# Side-chain swaps in a nanobody against a transposase zinc-ribbon protein

The site posed a problem of mixed chemistry. Its helices exposed aromatic and aliphatic side chains beside polar and charged groups, so a binder had to cover nonpolar surface without depriving those groups of water or a partner. The target was a transposase zinc-ribbon domain-containing protein from Alphaproteobacteria, and the binder was a nanobody. All structures and binding effects described here were computed, not measured.

Target sequence: MAADLSNPIFHDETAAREWVEARVWPNGPVCPHCKEQNRATLMQGKTTRAGLYQCNACRQPFTVTVGTLYERSKVPLHTWLAVTFLMMSSKNGMSALQISHMIGRPYKTVWFLCHRIRESIRDNAATPLRPELAS

Starting nanobody: EVQLVESGGGLVQAGGSLGLSCSASGLIFSLVVMGWYRQAPGKQREFVARIFIDDDTDYADTVKGRFTISRDNAKNTVYLQMNSLKPEDTAVYYCSSIDSLFRDYWGQGTLVTVSS

Predicted starting complex, target first:
């Protein structure tokens, strides 16, 4: 079966965020600042960025991306997920050029994302269960 | 919540065959790499086999030609067919999954004992 980008998490920012939230917060949002679970309100407003929570305990705002490789990135989360998915899809990997063609993003952008993802894997490769994926 | 449940372990004679399965819930199989690892008593956990999203496979050198990984995405199940079993294949076998966030999920393991 060939790798397939039809899943909305690879092209719809809301779907991507919700998918990440379900994985990172299986039991509801956890404030990264004070660690309180399920003590946050999703902010709703015309000028409020999507996925922004206000912690009811420490009153600091947060998104699911705080403390992750995606924090402060100008590249959409769905693009990060698509690049990571394609890098993991095959035994031999996929070049930044192939990924660039598949997702329709500039080669320079995809090359940078691939390098950041590989660095993240190497920095977290202390887990013996993933050393074969860090290369 | 992601759960991986292995089954099919047991006692088998050397030269025999055994099939393991791993049922998954809480994940979409087409978005993850699935694999099998094993841990013999007193040894470190080691890679056995994995199946990539495009269905390509990878095997540890010690099992190539004897073991086959496969999966059924409709049933959310991954399989390990083990042939020509040797006593050194005795271990607890773990099903594993890794997603695009590099989150690891593990089963509780199933014991395989190969007697001489």
């Amino acid at each position: 079966m060939a790798a397939d980008l039809s899943n909305p998490i690879f092209h719809d920012e809301t779907a991507a965020r919700e998918w990440v939230e379900a994985r990172v917060w299986p039991n509801g949002p956890v404030c990264p600042h004070c660690k309180e679970q399920n003590r946050a309100t999703l902010m709703q407003g015309k000028t409020t960025r999507a996925g922004l929570y206000q912690c009811n305990a420490c009153r600091q705002p947060f998104t699911v991306t705080v403390g992750t490789l995606y924090e402060r990135s100008k590249v959409p989360l769905h693009t990060w997920l698509a690049v990571t998915f394609l890098m993991m899809s095959s035994k031999n990997g996929m070049s930044a050029l192939q990924i660039s063609h598949m997702i329709g993003r500039p080669y320079k952008t995809v090359w940078f994302l691939c390098h950041r993802i590989r660095e993240s894997i190497r920095d977290n490769a202390a887990t013996p269960l993933r050393p074969e994926l860090a290369s | 919540e992601v759960q991986l449940v292995e089954s099919g372990g047991g006692l088998v004679q050397a030269g025999g065959s055994l099939g393991l399965s791993c049922s998954a819930s809480g994940l979409i199989f087409s978005l993850v790499v699935m694999g099998w690892y094993r841990q013999a008593p007193g040894k470190q956990r080691e890679f056995v086999a994995r199946i990539f999203i495009d269905d390509d496979t990878d095997y540890a050198d010690t099992v190539k030609g004897r073991f086959t990984i496969s999966r059924d995405n409709a049933k959310n199940t991954v399989y390990l067919q083990m042939n020509s079993l040797k006593p050194e294949d005795t271990a607890v076998y773990y099903c594993s999954s890794i997603d695009s966030l590099f989150r690891d999920y593990w089963g509780q393991g199933t014991l395989v004992t190969v007697s001489s």

Residues were numbered sequentially along each chain, without an antibody numbering scheme. Every swap was made in the nanobody, and each design was compared with the template, the best sequence up to that point.

## F52N

F52N ranked far lower than the template. In CDR2, Phe52 had lain against the target's Ser89, Ser90 and Lys91, and with asparagine no reliable complex was predicted. A small amide probably could not replace the ring's nonpolar cover of this loop.

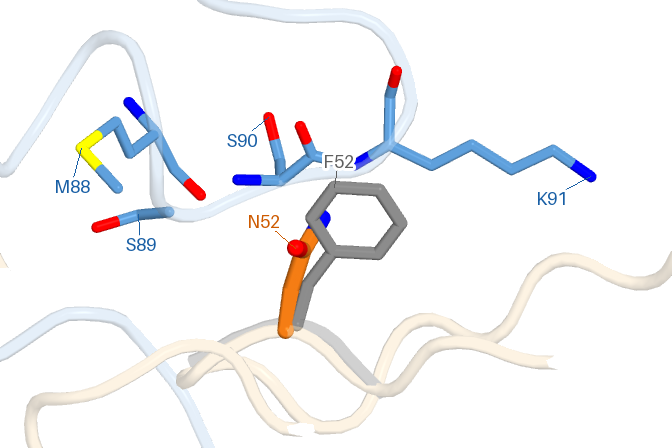
F52N laid onto the template's pose near target Met88 to Lys91, with the old side chain gray, the new one orange and target residues blue. Dashes in these pictures mark polar contacts in a single prediction; some don't hold up in repeat predictions, and the text doesn't count them.

## S100G + L101P + D104N

The calculation strongly disfavored S100G + L101P + D104N, all in CDR3. Ser100 had touched target Thr84, Leu101 had packed against Trp19, Val20, Arg23 and Tyr70, and Asp104 had grazed Thr127 and Leu129. The new binding mode was uncertain. Glycine and proline may have reshaped the loop, but no single swap could be blamed.

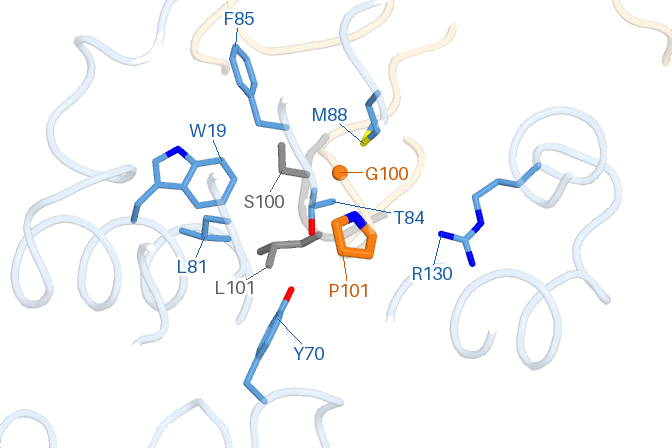
S100G and L101P laid onto the template's pose near target Trp19, Tyr70 and Thr84.

## R50K

Although it conserved charge, R50K was far inferior by the score. Arg50 of CDR2 had formed a salt bridge with target Glu132, and the variant found no dependable pose. Lysine may have lacked the reach or hydrogen-bonding geometry of arginine.

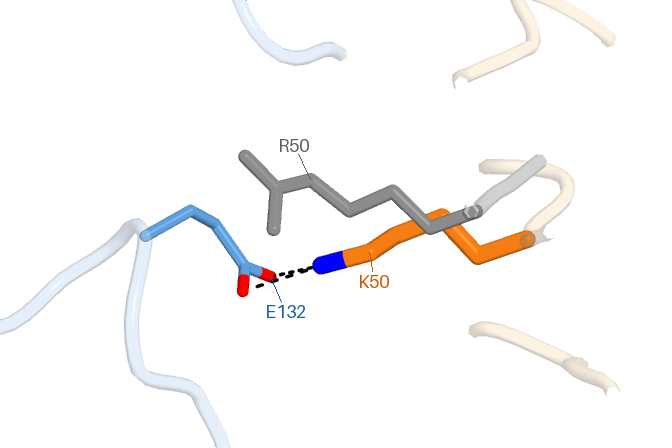
R50K beside target Glu132.

## I98R

The predicted effect of I98R was strongly negative. Ile98 of CDR3 had rested against target Arg130, and the variant could not be placed with confidence. A long cationic side chain beside another arginine plausibly brought crowding and repulsion.

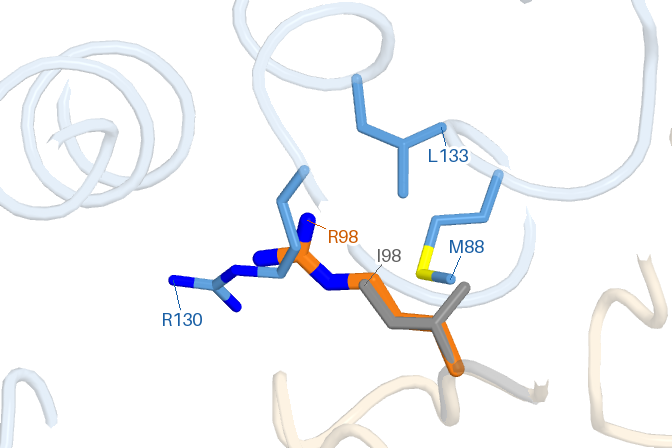
I98R laid onto the template's pose near target Met88, Arg130 and Leu133.

## D55L

D55L left the ranking essentially unchanged. Asp55 of CDR2 had hydrogen-bonded to the backbone of target Met1, whereas leucine made no lasting contact. Elsewhere, binder Phe102 met target Arg130 and binder Arg103 met Arg23. The lost bond seemed dispensable, and the template was kept.

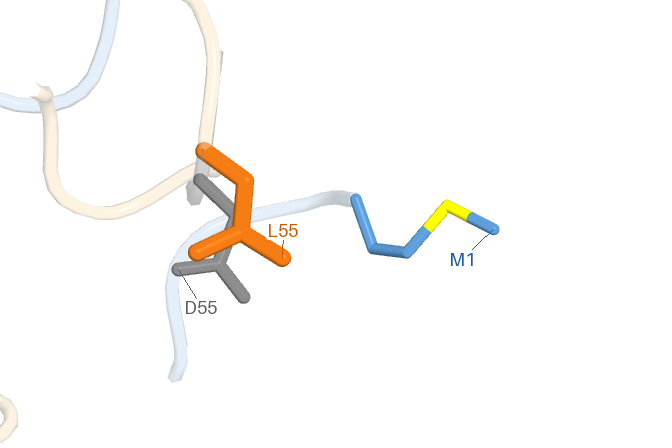
D55L beside target Met1.

## L101V

L101V was heavily disfavored. The CDR3 leucine had spanned target Trp19, Val20, Arg23 and Tyr70, and valine yielded no trustworthy pose. Being shorter and branched next to the backbone, it probably fell short of that surface despite its hydrophobicity.

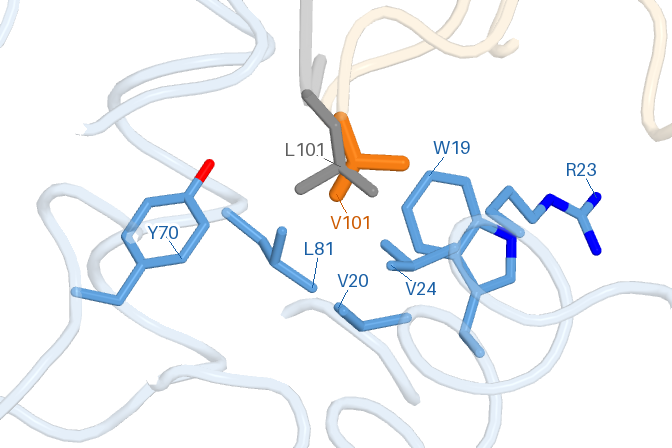
L101V among target Trp19, Val20, Arg23 and Tyr70.

## D104Y

D104Y also ranked far below the template. Asp104 of CDR3 had only brushed target Thr127 and Leu129, yet tyrosine left the complex poorly defined. Such faint contacts did not explain the loss.

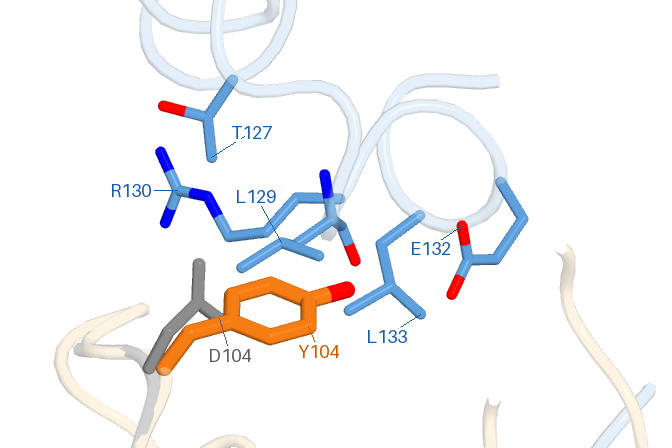
D104Y laid onto the template's pose near target Thr127, Leu129 and Arg130.

## F52V

By the score, F52V was much inferior. No convincing pose replaced the one in which the CDR2 ring covered target Ser89 to Lys91. Valine retained nonpolar character, which suggested that reach mattered here too.

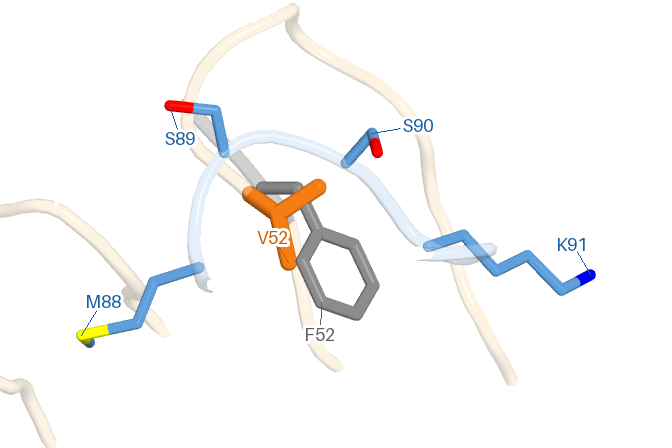
F52V laid onto the template's pose near target Met88 to Lys91.

## S100L

The predicted effect of S100L was positive, and this design became the template. Where the CDR3 serine had touched only target Thr84, leucine also reached Phe10, Trp19 and Phe85. It apparently filled an aromatic hollow that a small hydroxyl side chain had left open. Nearby, binder Arg103 gained a hydrogen bond to the backbone of target Arg23, while binder Asp99 left Trp19.

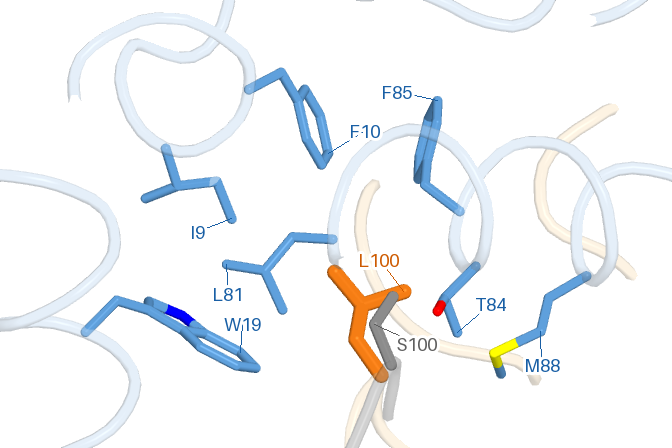
S100L among target Phe10, Trp19, Thr84 and Phe85.

## F52W + I98Q + L100W

F52W + I98Q + L100W ranked far lower and gave no credible pose. In the template, Phe52 of CDR2 had met target Ser90 and Lys91, while in CDR3 Ile98 had met Arg130 and Leu100 had occupied the aromatic hollow. Either tryptophan might have been too bulky, but the swaps could not be judged separately.

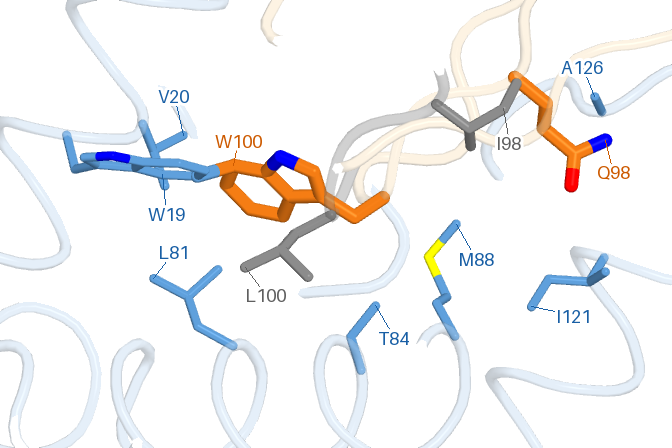
I98Q and L100W near target Trp19, Thr84, Met88 and Ile121.

## L101E

L101E was inferior by the score. The CDR3 glutamate stayed against target Trp19 and Tyr70 and hydrogen-bonded to the latter, but lost leucine's packing with Val20 and Arg23. The bond probably did not repay the cost of placing a charge on a largely nonpolar patch. Glutamate did retain a pose, unlike the shorter valine on the earlier template.

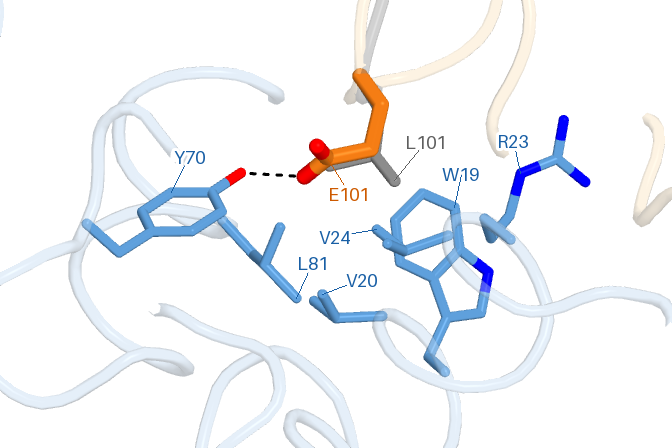
L101E among target Trp19, Val20, Arg23 and Tyr70.

## L31I

The calculation was indifferent to L31I, which was not kept. In CDR1, isoleucine preserved leucine's contacts with target Phe10 and Phe85 and added Trp19. Binder Tyr37 and Asp104 gained polar links to target Arg130, while binder Arg50, Ile53 and Asp55 lost contacts with Leu129, Met88 and Met1, respectively. Either isomer seemed to suit the aromatic surface.

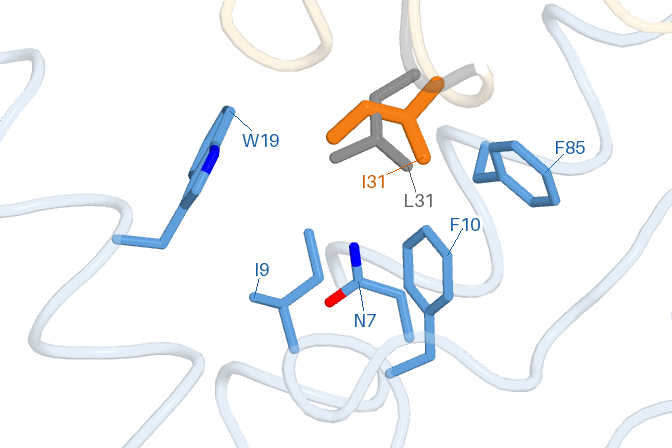
L31I near target Phe10, Trp19 and Phe85.

## D54N

D54N ranked higher and was carried forward. The CDR2 asparagine kept aspartate's packing on target Ser89 and Ser90 and its backbone hydrogen bond with Ser89. Binder residues 54 and 55 lost their bonds to target Met1, while binder Asp56 gained one to the backbone of Lys91. Removing a charge from a run of aspartates may have helped the loop settle against the target.

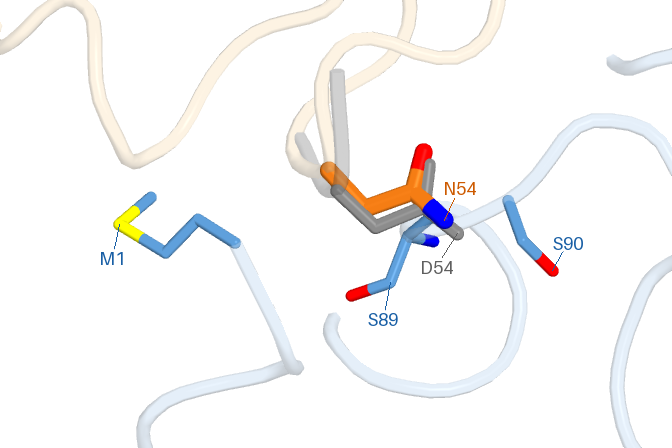
D54N beside target Met1, Ser89 and Ser90.

## S30A

S30A had no appreciable predicted effect and was set aside. Serine and alanine alike only skimmed target Phe85 from CDR1, so the hydroxyl appeared to contribute little. Neighboring Leu31 lost a contact with target Trp19.

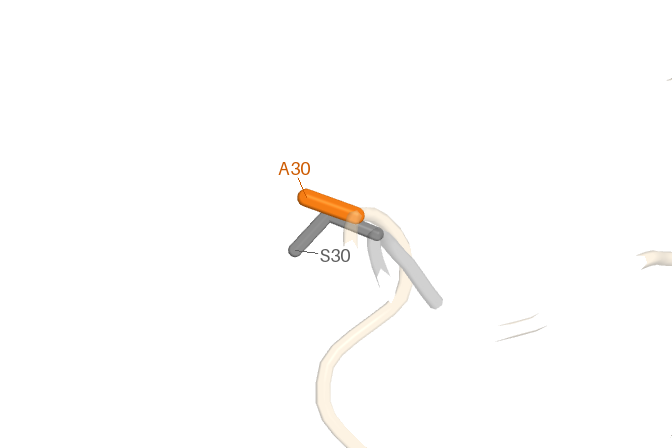
S30A, with no target residue close enough to be drawn.

## S30A + I53M + I98T

The calculation favored S30A + I53M + I98T, which became the template. Ala30 remained peripheral. In CDR2, Met53 kept isoleucine's packing on target Phe85, Met88 and Ser89 and formed a backbone hydrogen bond with Ser89, which the preceding template lacked at this position. In CDR3, Thr98 gave up target Arg130 and barely reached Met88. Binder Phe52 regained Ser89, while Leu31 lost Trp19.

Because S30A alone had been neutral, the gain probably involved the other swaps, though neither was isolated. Flexible methionine may have let CDR2 sit more snugly, and small, uncharged threonine would have avoided the difficulties suspected for arginine.

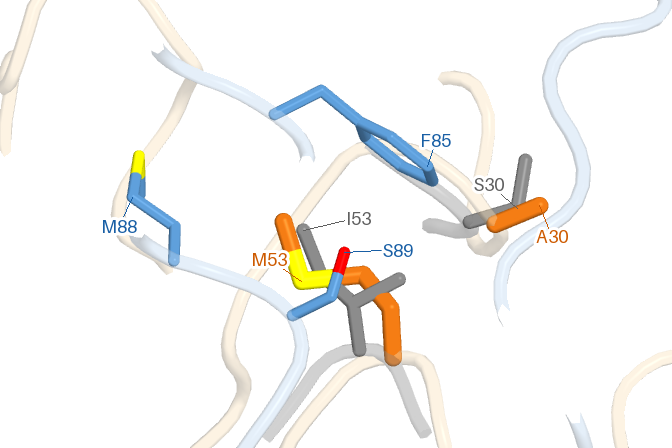
I53M and S30A, shown with target Phe85, Met88 and Ser89.

## D55G

D55G ranked level with the template and was not adopted. Neither aspartate nor glycine held a persistent target contact at this CDR2 position. As with leucine earlier, the side chain seemed to matter little.

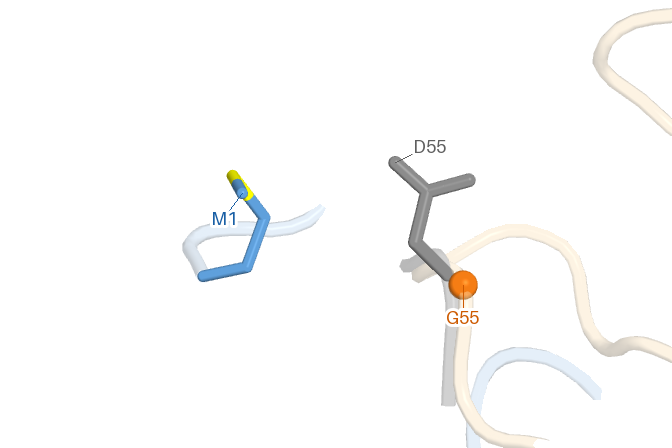
D55G beside target Met1.

## F52L

The predicted effect of F52L was neutral, so phenylalanine stayed. Leucine covered the same target residues, Ser89 to Lys91. A hydrogen bond to the Ser89 backbone appeared at binder Asn54 as that from Met53 disappeared, and binder Leu31 and Val33 picked up target Ile9 and Leu129, respectively. Although asparagine and valine had been tried on an earlier template, the comparison suggested that this CDR2 position needed nonpolar reach more than aromaticity.

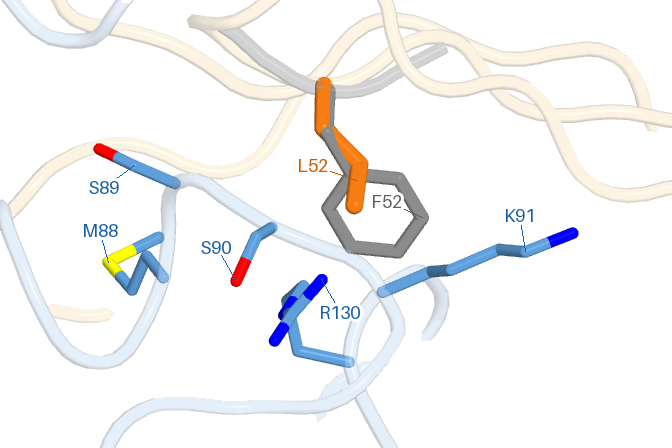
F52L near target Ser89, Ser90 and Lys91.

## D104R

D104R was neither favored nor disfavored, and the template stood. The CDR3 aspartate had lightly touched target Arg130, and arginine lightly touched Leu129. Tolerance of the charge reversal argued against an essential acid here and left the earlier tyrosine result unexplained.

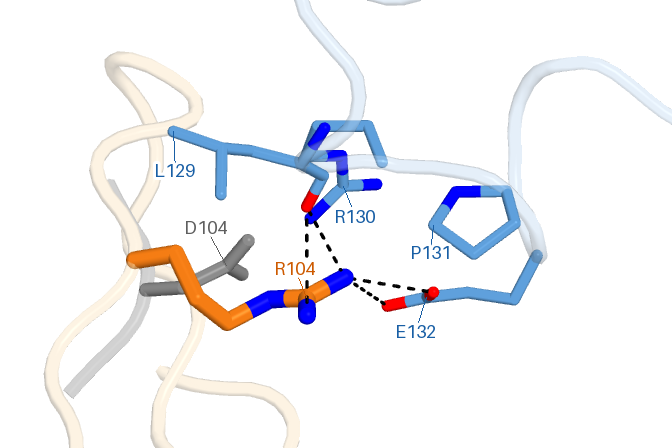
D104R near target Leu129, Arg130 and Glu132.

## The resulting nanobody

The best design combined S30A + I53M + D54N + I98T + S100L. It ranked far higher than the starting nanobody, and its interface was predicted with confidence.

Final sequence: EVQLVESGGGLVQAGGSLGLSCSASGLIFALVVMGWYRQAPGKQREFVARIFMNDDTDYADTVKGRFTISRDNAKNTVYLQMNSLKPEDTAVYYCSSTDLLFRDYWGQGTLVTVSS

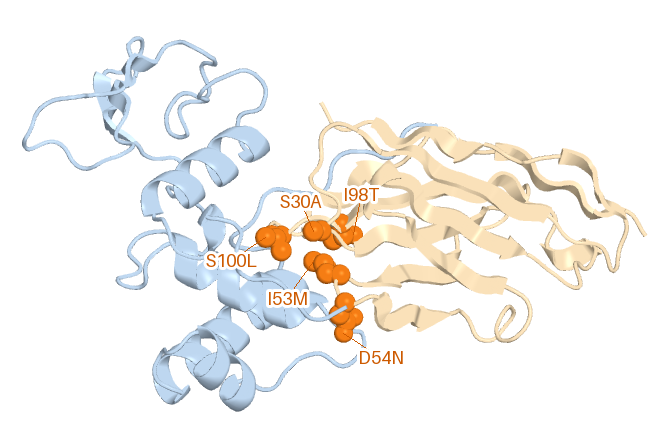
The final complex, with the target pale blue, the nanobody pale orange and side chains differing from the start shown as orange spheres.

## What the predictions favored at this site

The modelled interface centered on nonpolar side chains covering the target's helices. In CDR3, the predictions favored leucine over serine at position 100, against target Phe10, Trp19, Thr84 and Phe85, and leucine at 101, against Trp19, Val20 and Tyr70. Binder Phe102, never varied, covered target Thr84, Met88, Ile117 and Ile121. In CDR1, leucine or isoleucine served at 31.

CDR2 held the target's Ser89 to Lys91 stretch, with phenylalanine or leucine at 52 and backbone hydrogen bonds from Met53 and Asn54. The neutral amide was preferred to aspartate at 54, while methionine at 53 and threonine at 98 were supported only in combination. At the rim, binder Asp58 and Asp99 formed salt bridges with target Lys91 and Arg23, respectively. Positions 30 and 55 tolerated the swaps tried.

The calculations argued against valine or asparagine at 52, valine or glutamate at 101, arginine at 98 and tyrosine at 104. They also disfavored lysine in place of Arg50, even though that arginine's salt bridge was absent from the final model. Overall, they favored hydrophobic side chains long enough to fill the helical surface, with charged groups kept at its edge.